The target was a nitroreductase family deazaflavin-dependent oxidoreductase from Pseudonocardiaceae: MADRYSDPDMGSWNAKITAEFRAGHGKVGGVFADVPLLLLTTVGARSGREFTTPLGYLPDGDRRIIFATNGGQARNPAWYHNLLAQPQVRIEVGTGTQIEEYVCTATVLTGAERDAFWNEQESRAPVFAEYKSKTDRLIPVIALA

The starting design was an 82-residue minibinder: MSEEFRKVADNMTEEDQEEGERLVEEVGELVREGRPVTLTLDEAYLALVFFFKAIGIGGISGRRATRLYEAIKRELERLLSQ

Predicted complex (target, then binder):
């Protein structure tokens, strides 16, 4: 079952984007057409079940950087709590012609490194300032390697 | 906008979600084509709420998503200045 911190009225949207991602071998149209996307699969900390979430990411060499913005909501997303409990996560990335799966270790970035990636993402996408402004929590930044 | 935004977000029905999705797709197309974006006040709030709930998940940062956000925000600001 979805984590109780998920927004239930958006579950069908996540499923739609996930299905489109898989059918298009990593390509999702419309507003996502020029965004690097991945599917993150985490293990529910209490249930042991898998949960799959489409996320934008920032490439960084061998790493992919993801941001727990949760649309600017006050709570961290369920997938963040899941990866704290089990940092071995699975990702799907696509080339437009095939999907590649990786098992990654999720590392929560801290300090100056976290701030550097946040500042880079904010400079690329000013909407990140809006996410930040909507919450008092420090939005986690996670490296997947 | 925070009070009206919150009211729309708290009361979003499945029908509102479908309309929000349609609006965001329409605005995205207009922006990509360089065409003017015109919304009613209610549509602007619904599109913005849908954007943050659906498209803002996972920190989507693409240029198209940014332009979409800015177009909706600009139209809302125009409507509120009247």
């Amino acid at each position: 079952m979805a984590d109780r911190y998920s927004d239930p009225d958006m579950g069908s949207w996540n499923a739609k984007i996930t299905a489109e991602f898989r059918a298009g071998h990593g390509k999702v149209g419309g507003v996502f057409a020029d965004v690097p996307l991945l599917l993150l699969t985490t293990v529910g900390a209490r249930s042991g079940r898998e949960f799959t979430t489409p996320l934008g990411y920032l490439p960084d060499g061998d790493r992919r950087i993801i941001f727990a913005t949760n649309g600017g909501q006050a709570r961290n997303p369920a997938w963040y709590h899941n990866l704290l409990a089990q940092p071995q996560v699975r990702i799907e990335v696509g080339t437009g012609t095939q999907i590649e799966e990786y098992v990654c270790t999720a590392t929560v970035l801290t300090g100056a490194e976290r701030d550097a990636f946040w500042n880079e993402q904010e400079s690329r996408a000013p909407v990140f300032a809006e996410y930040k402004s909507k919450t008092d929590r420090l939005i986690p930044v996670i490296a997947l390697a | 906008m925070s009070e009206e935004f919150r009211k729309v977000a708290d009361n979003m029905t499945e029908e509102d979600q479908e309309e929000g999705e349609r609006l965001v797709e329409e605005v995205g197309e207009l922006v990509r084509e360089g065409r003017p974006v015109t919304l009613t006040l209610d549509e602007a709030y619904l599109a913005l709420v849908f954007f943050f709930k659906a498209i803002g998940i996972g920190g989507i940062s693409g240029r198209r998503a940014t332009r979409l956000y800015e177009a909706i925000k600009r139209e809302l600001e125009r409507l509120l200045s009247q």

The site combined a hydrophobic patch around target Trp13, Val31 and Phe32, strands carrying Gly56 and Phe67, the Thr69–Gly72 loop, and a helix bearing Val127, Glu130 and Tyr131. The binder met it mainly through helices 3 and 4 and their connecting loop, with helix 2 alongside. Binding was never measured; all structures and effects here came from structure prediction. Each design added binder mutations to the best design so far.

## Design 1: positions 17 and 53

Gln17Asn with Lys53Asn was predicted to be neutral. The shorter Asn17 lost hydrogen bonds to target Asp9 and Ser12, while Asn53 gave up the Asp9 salt bridge but stayed against target Met10. These polar links appeared dispensable.

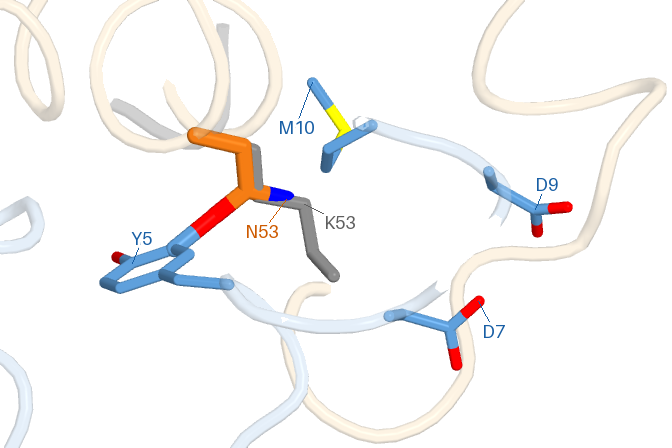
Lys53Asn near target Asp9 and Met10, with the old side chain gray, the new one orange and target residues blue. Here and below, any dashes link polar atoms that lie close in one sampled model; the description keeps to bonds found in a majority of the models.

## Design 2: position 63

Arg63Val left the modelled interaction about the same. The helix 4 arginine had only grazed target Asp34, and valine hydrogen-bonded to that residue through its backbone, which requires no particular side chain.

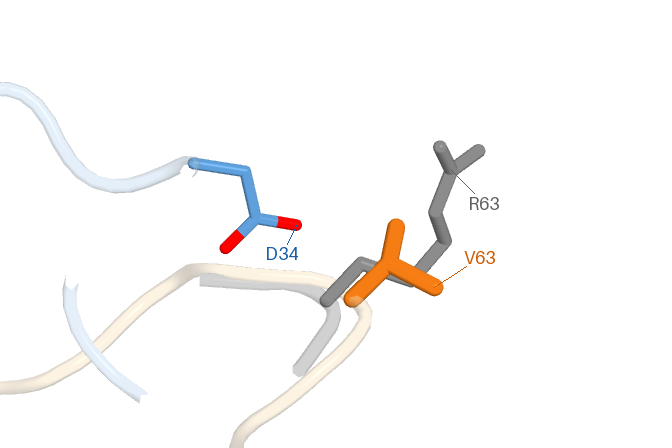
Arg63Val beside target Asp34.

## Design 3: position 70

Glu70Asp was neutral in silico. Shortening this helix 4 acid removed a marginal contact with target Pro126. Binder Arg64 also lost its backbone hydrogen bond to target Asp34, at no evident cost.

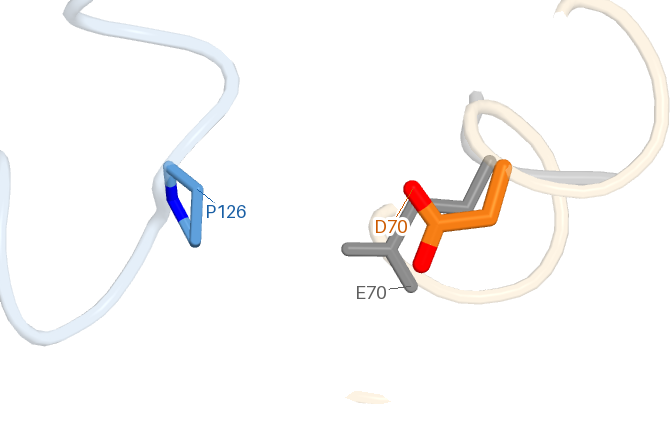
Glu70Asp beside target Pro126.

## Design 4: positions 17 and 62

Gln17His with Gly62Ile was expected to hurt. Gln17 had hydrogen-bonded to target Asp9 and Ser12, and Gly62 had lain near target Asp34 and Val35. The variant could not be placed reliably. Isoleucine may have strained the binder's loop, but neither mutation was tested alone.

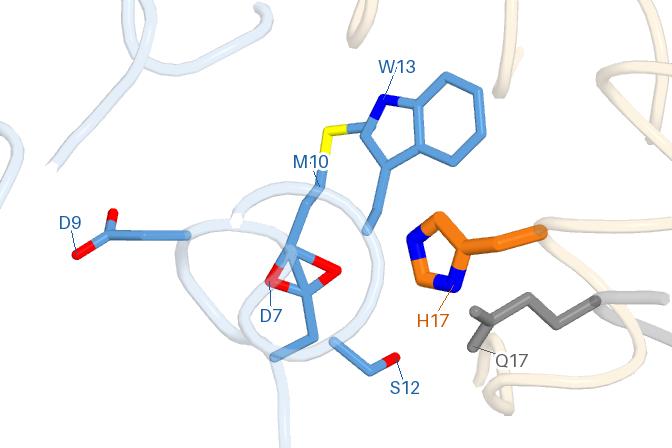
Gln17His near target Asp9, Met10 and Ser12.

## Design 5: positions 53 and 55

Lys53Gly with Ile55Val underperformed in silico. Lys53 had paired with target Asp9, and Ile55 had rested against target Val31 and Phe32. The new binding geometry was uncertain; glycine may have loosened helix 3, or valine covered less hydrophobic surface.

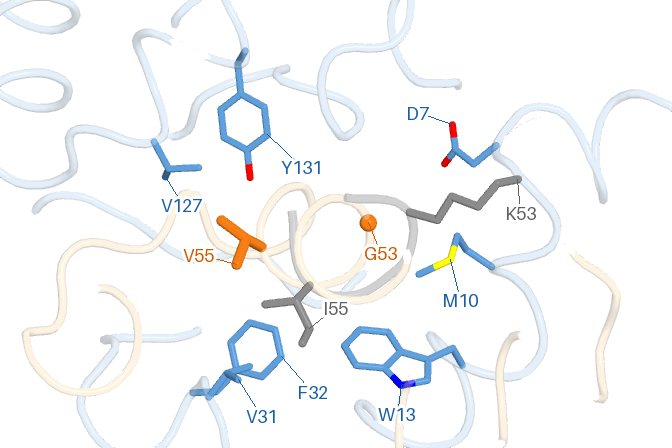
Lys53Gly and Ile55Val with target Met10, Val31 and Phe32.

## Design 6: positions 21 and 69

Glu21Lys with Tyr69Gln was predicted to be strongly deleterious, and no dependable complex emerged. Glu21 had formed a salt bridge with target Lys16, so reversing its charge plausibly introduced repulsion. Glutamine also removed the ring that had lain against target Val127 and Glu130.

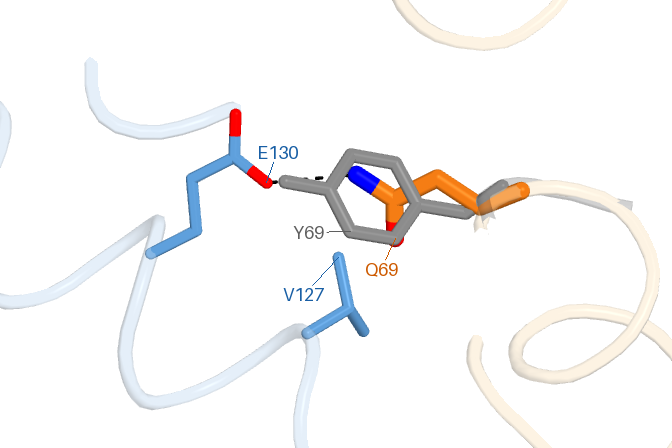
Tyr69Gln beside target Val127 and Glu130.

## Design 7: positions 55 and 64

Ile55Arg with Arg64Phe was much less likely to bind, by the model, which found no convincing placement. Arginine probably suited the nonpolar target Val31 and Phe32 poorly, while phenylalanine removed a positive charge beside target Asp34. The starting design remained the best so far.

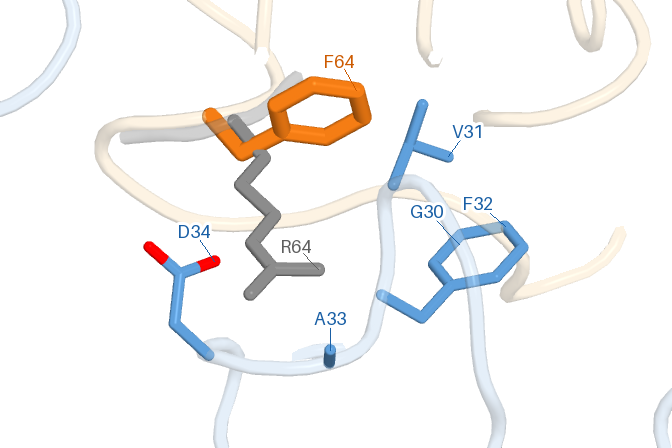
Arg64Phe, laid onto the earlier design's pose, near target Val31, Ala33 and Asp34.

## Design 8: position 58

Gly58Ile made the modelled interaction much stronger and was carried forward. At the end of helix 3, glycine had scarcely reached the target. Isoleucine contacted target Ile17, Phe32, Pro54 and Leu55, and formed a main-chain hydrogen bond with target Gly56. It apparently filled a vacant hydrophobic pocket, burying surface that glycine could not.

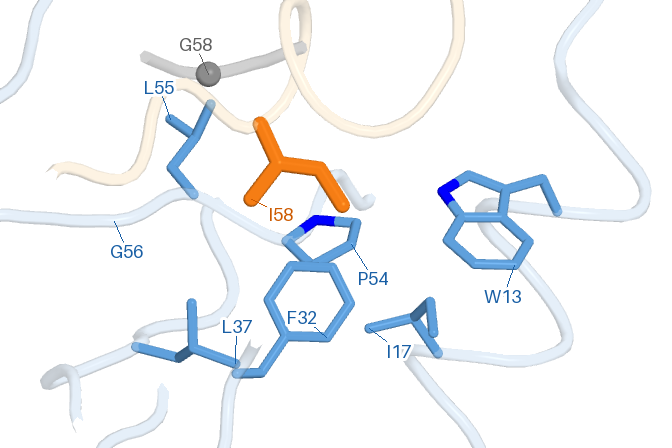
Gly58Ile among target Ile17, Phe32, Pro54 and Leu55.

## Design 9: positions 52 and 57

Phe52Tyr with Ile57Leu was predicted to be strongly beneficial, and both helix 3 mutations were kept. Tyr52 stayed against target Tyr131 and Lys134, adding contacts with Gly72 and Val127 and a backbone hydrogen bond to Tyr131. Leu57 traded target Asn70 for Met10, Trp13 and Gly71. Leucine branches farther from the backbone, which may have suited that nonpolar surface, though this pair alone could not apportion credit.

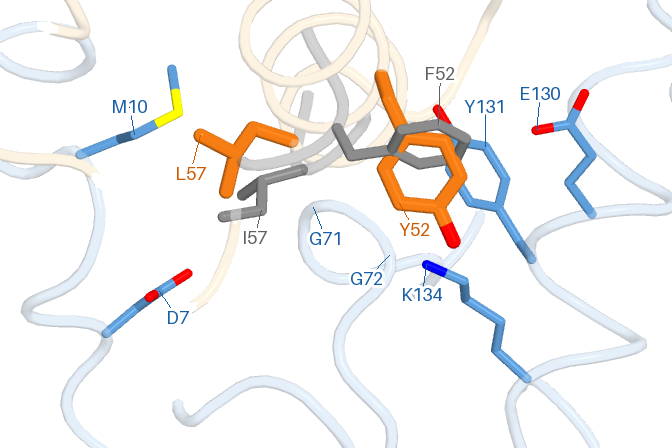
Phe52Tyr and Ile57Leu with target Met10, Gly71, Gly72 and Tyr131.

## Design 10: positions 25 and 55

Glu25Ala with Ile55Leu was expected neither to help nor to hurt, and was set aside. Neither residue at 25 had a stable partner. Leu55 lost target Tyr131 but retained Phe32, suggesting that a similarly sized hydrophobe sufficed.

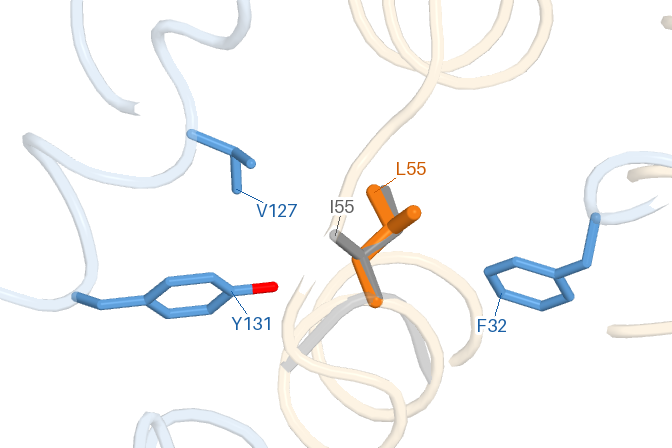
Ile55Leu near target Phe32, Val127 and Tyr131.

## Design 11: positions 54 and 64

Ala54Glu with Arg64Pro greatly underperformed in silico, leaving the binding mode unresolved. Ala54 had nestled against target Trp13 and Phe32, probably a poor place for a larger, charged group. Proline could also have distorted helix 4 where Arg64 had hydrogen-bonded to target Gly30 and Asp34.

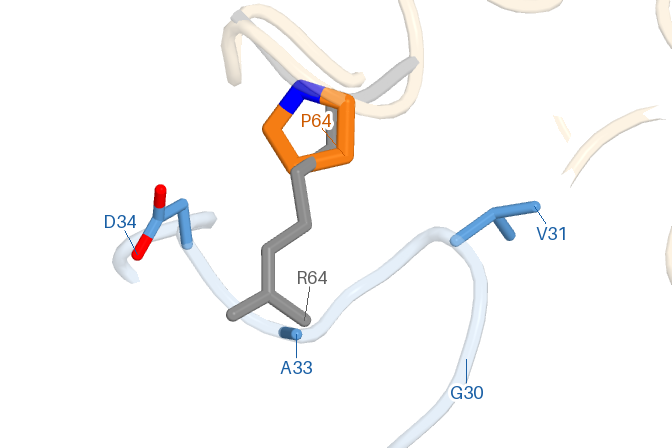
Arg64Pro near target Gly30, Val31 and Asp34.

## Design 12: position 59

Gly59Thr weakened the modelled interaction. Glycine had only brushed target Phe67 and Phe128; threonine engaged both and hydrogen-bonded to target Gly56. However, binder Ala54 and Ile55 lost target Phe32, suggesting that extra bulk in the loop displaced helix 3.

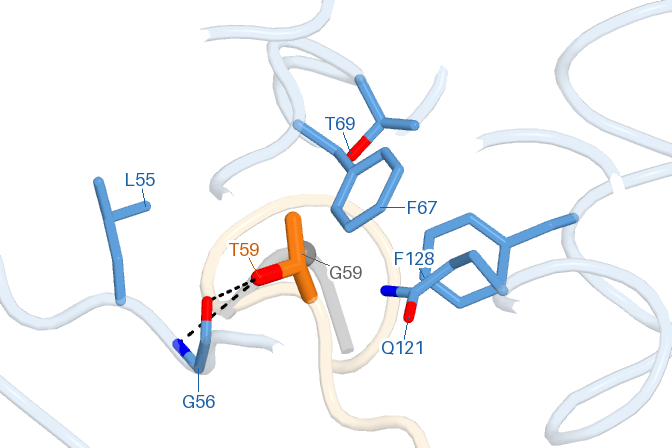
Gly59Thr among target Gly56, Phe67 and Phe128.

## Design 13: positions 51 and 68

Phe51Leu with Leu68Thr was expected to help and became the best design so far. Leu51 touched target Val31 more lightly than phenylalanine had, while Thr68 kept its contact there. Binder Glu25 now reached target Gly30 and Val31, hydrogen-bonding to the latter's backbone. The smaller side chains may have let helix 2 approach.

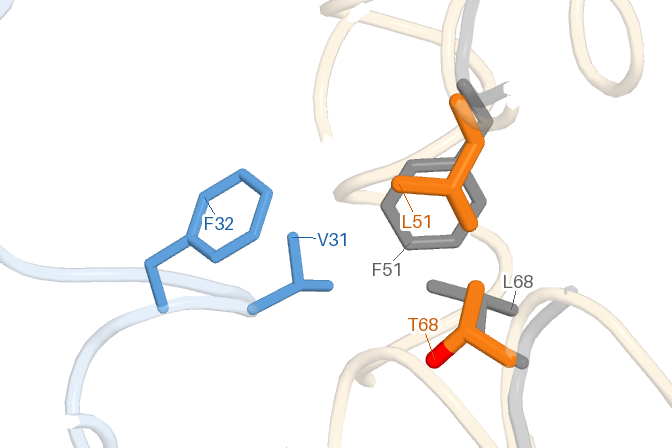
Phe51Leu and Leu68Thr beside target Val31 and Phe32.

## Design 14: position 56

Gly56Ile was predicted to be deleterious. The binder glycine's backbone had hydrogen-bonded to target Thr69, Asn70, Gly71 and Tyr131. Isoleucine added packing but kept only the Thr69 bond, and binder Tyr52 lost target Gly72 and Tyr131. Close backbone approach seemed more valuable here than bulk.

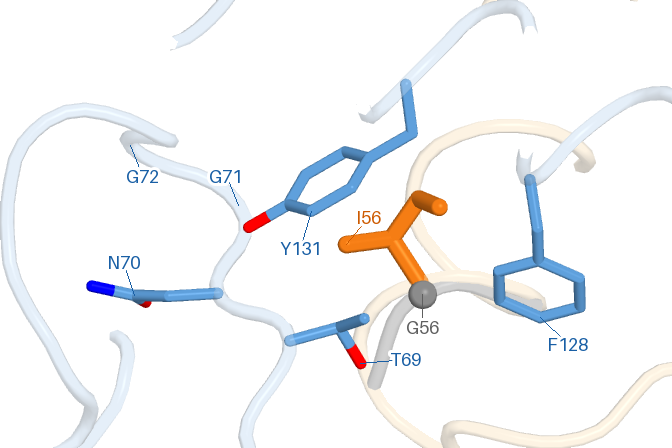
Gly56Ile among target Thr69, Asn70, Gly71 and Tyr131.

## Design 15: positions 60 and 66

Ile60Glu with Thr66Ser made little difference in the model. Glu60 lost target Tyr57, Leu58 and Phe67 but gained a hydrogen bond to Gln121, perhaps in compensation. Position 66 remained at the fringe, near target Pro126.

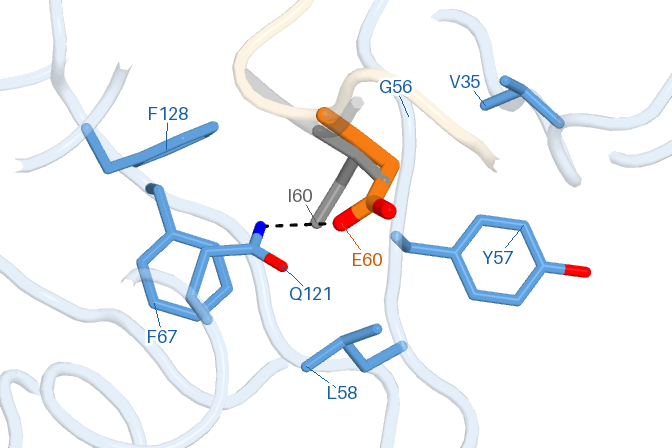
Ile60Glu near target Val35, Phe67 and Gln121.

## Design 16: position 61

Ser61Thr was predicted to be neutral. This loop residue exchanged a backbone hydrogen bond to target Gln121 for contact with target Ala125 and Phe128, apparently an even trade.

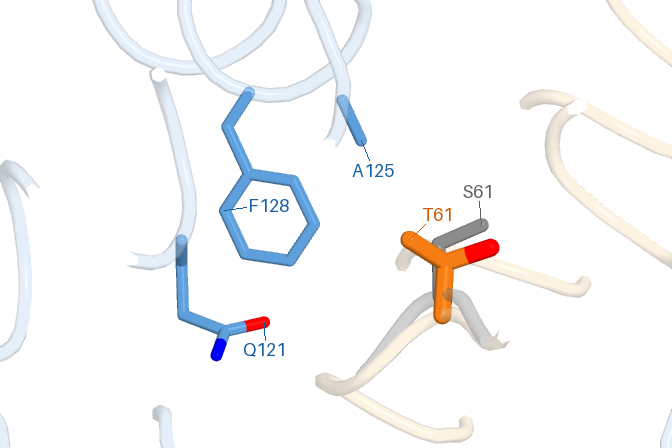
Ser61Thr beside target Gln121, Ala125 and Phe128.

## Design 17: positions 52 and 60

Tyr52Phe with Ile60Val was about as likely to bind, by the model. Phe52 preserved tyrosine's contacts, and Val60 preserved isoleucine's. The hydroxyl thus looked unnecessary, pointing to Leu57 as the likelier source of the gain in design 9.

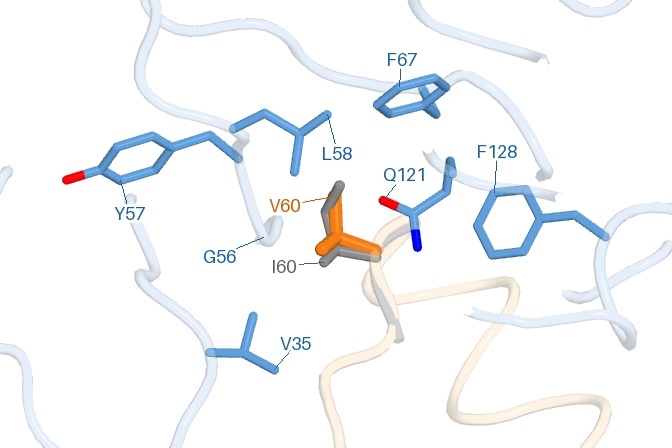
Ile60Val near target Val35, Tyr57 and Phe67.

## Design 18: position 60

Ile60Val alone was neutral in silico. Despite being a carbon smaller, valine still reached target Val35, Gly56, Tyr57, Leu58 and Phe67. It was therefore unlikely to have masked an effect of Tyr52Phe.

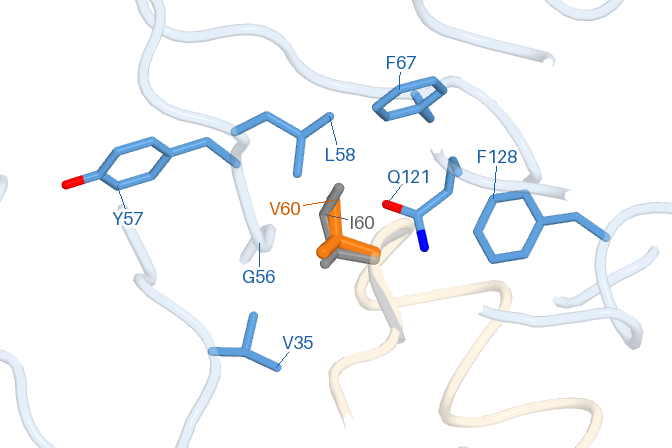
Ile60Val with target Gly56, Leu58 and Phe67.

## Design 19: positions 60 and 64

Ile60Arg with Arg64Thr left the modelled interaction essentially unchanged. Arg60 lost target Val35 but retained the other contacts, plausibly through its aliphatic stem, and hydrogen-bonded to target Gln121. Thr64 lost the bond to target Gly30 but still engaged Val31 and Asp34.

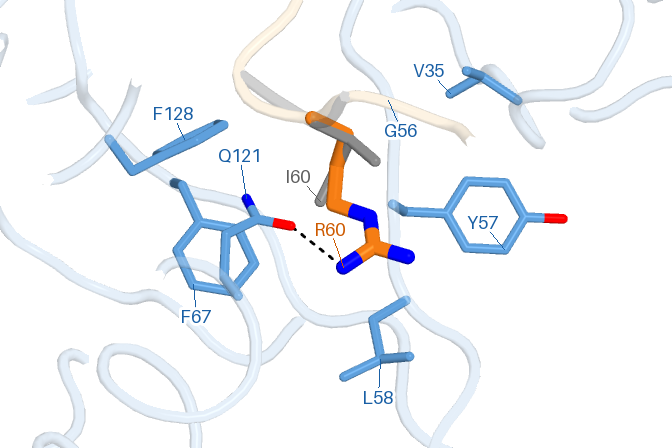
Ile60Arg near target Tyr57, Phe67 and Gln121.

## What the predictions favored

Design 13 was best overall, far outperforming the start in silico with Phe51Leu, Phe52Tyr, Ile57Leu, Gly58Ile and Leu68Thr: MSEEFRKVADNMTEEDQEEGERLVEEVGELVREGRPVTLTLDEAYLALVFLYKAIGLIGISGRRATRTYEAIKRELERLLSQ

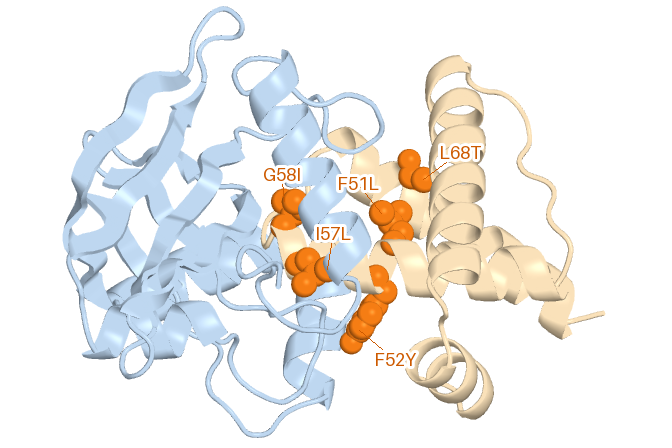
The final complex, with the target pale blue, the binder pale orange and side chains differing from the start as orange spheres.

The predictions favored a hydrophobic end to binder helix 3: Ile58 against target Trp13, Phe32 and Leu37, and probably Leu57 against target Met10 and Trp13. Around these, the binder did well with tyrosine or phenylalanine at 52, alanine at 54, isoleucine or leucine at 55, and the smaller Leu51 and Thr68 together. Glycine was preferred at 56 and 59, where the larger residues tried gained contacts but disrupted others. Position 60 accepted aliphatic or long charged side chains, and 61, 63 and 70 tolerated the substitutions tested.

The predictions also argued against charge at binder 54 or 55, lysine at 21, loss of Tyr69, glycine at 53, bulk at 62, and proline or phenylalanine at 64, although each of these cautions rested on a paired mutation.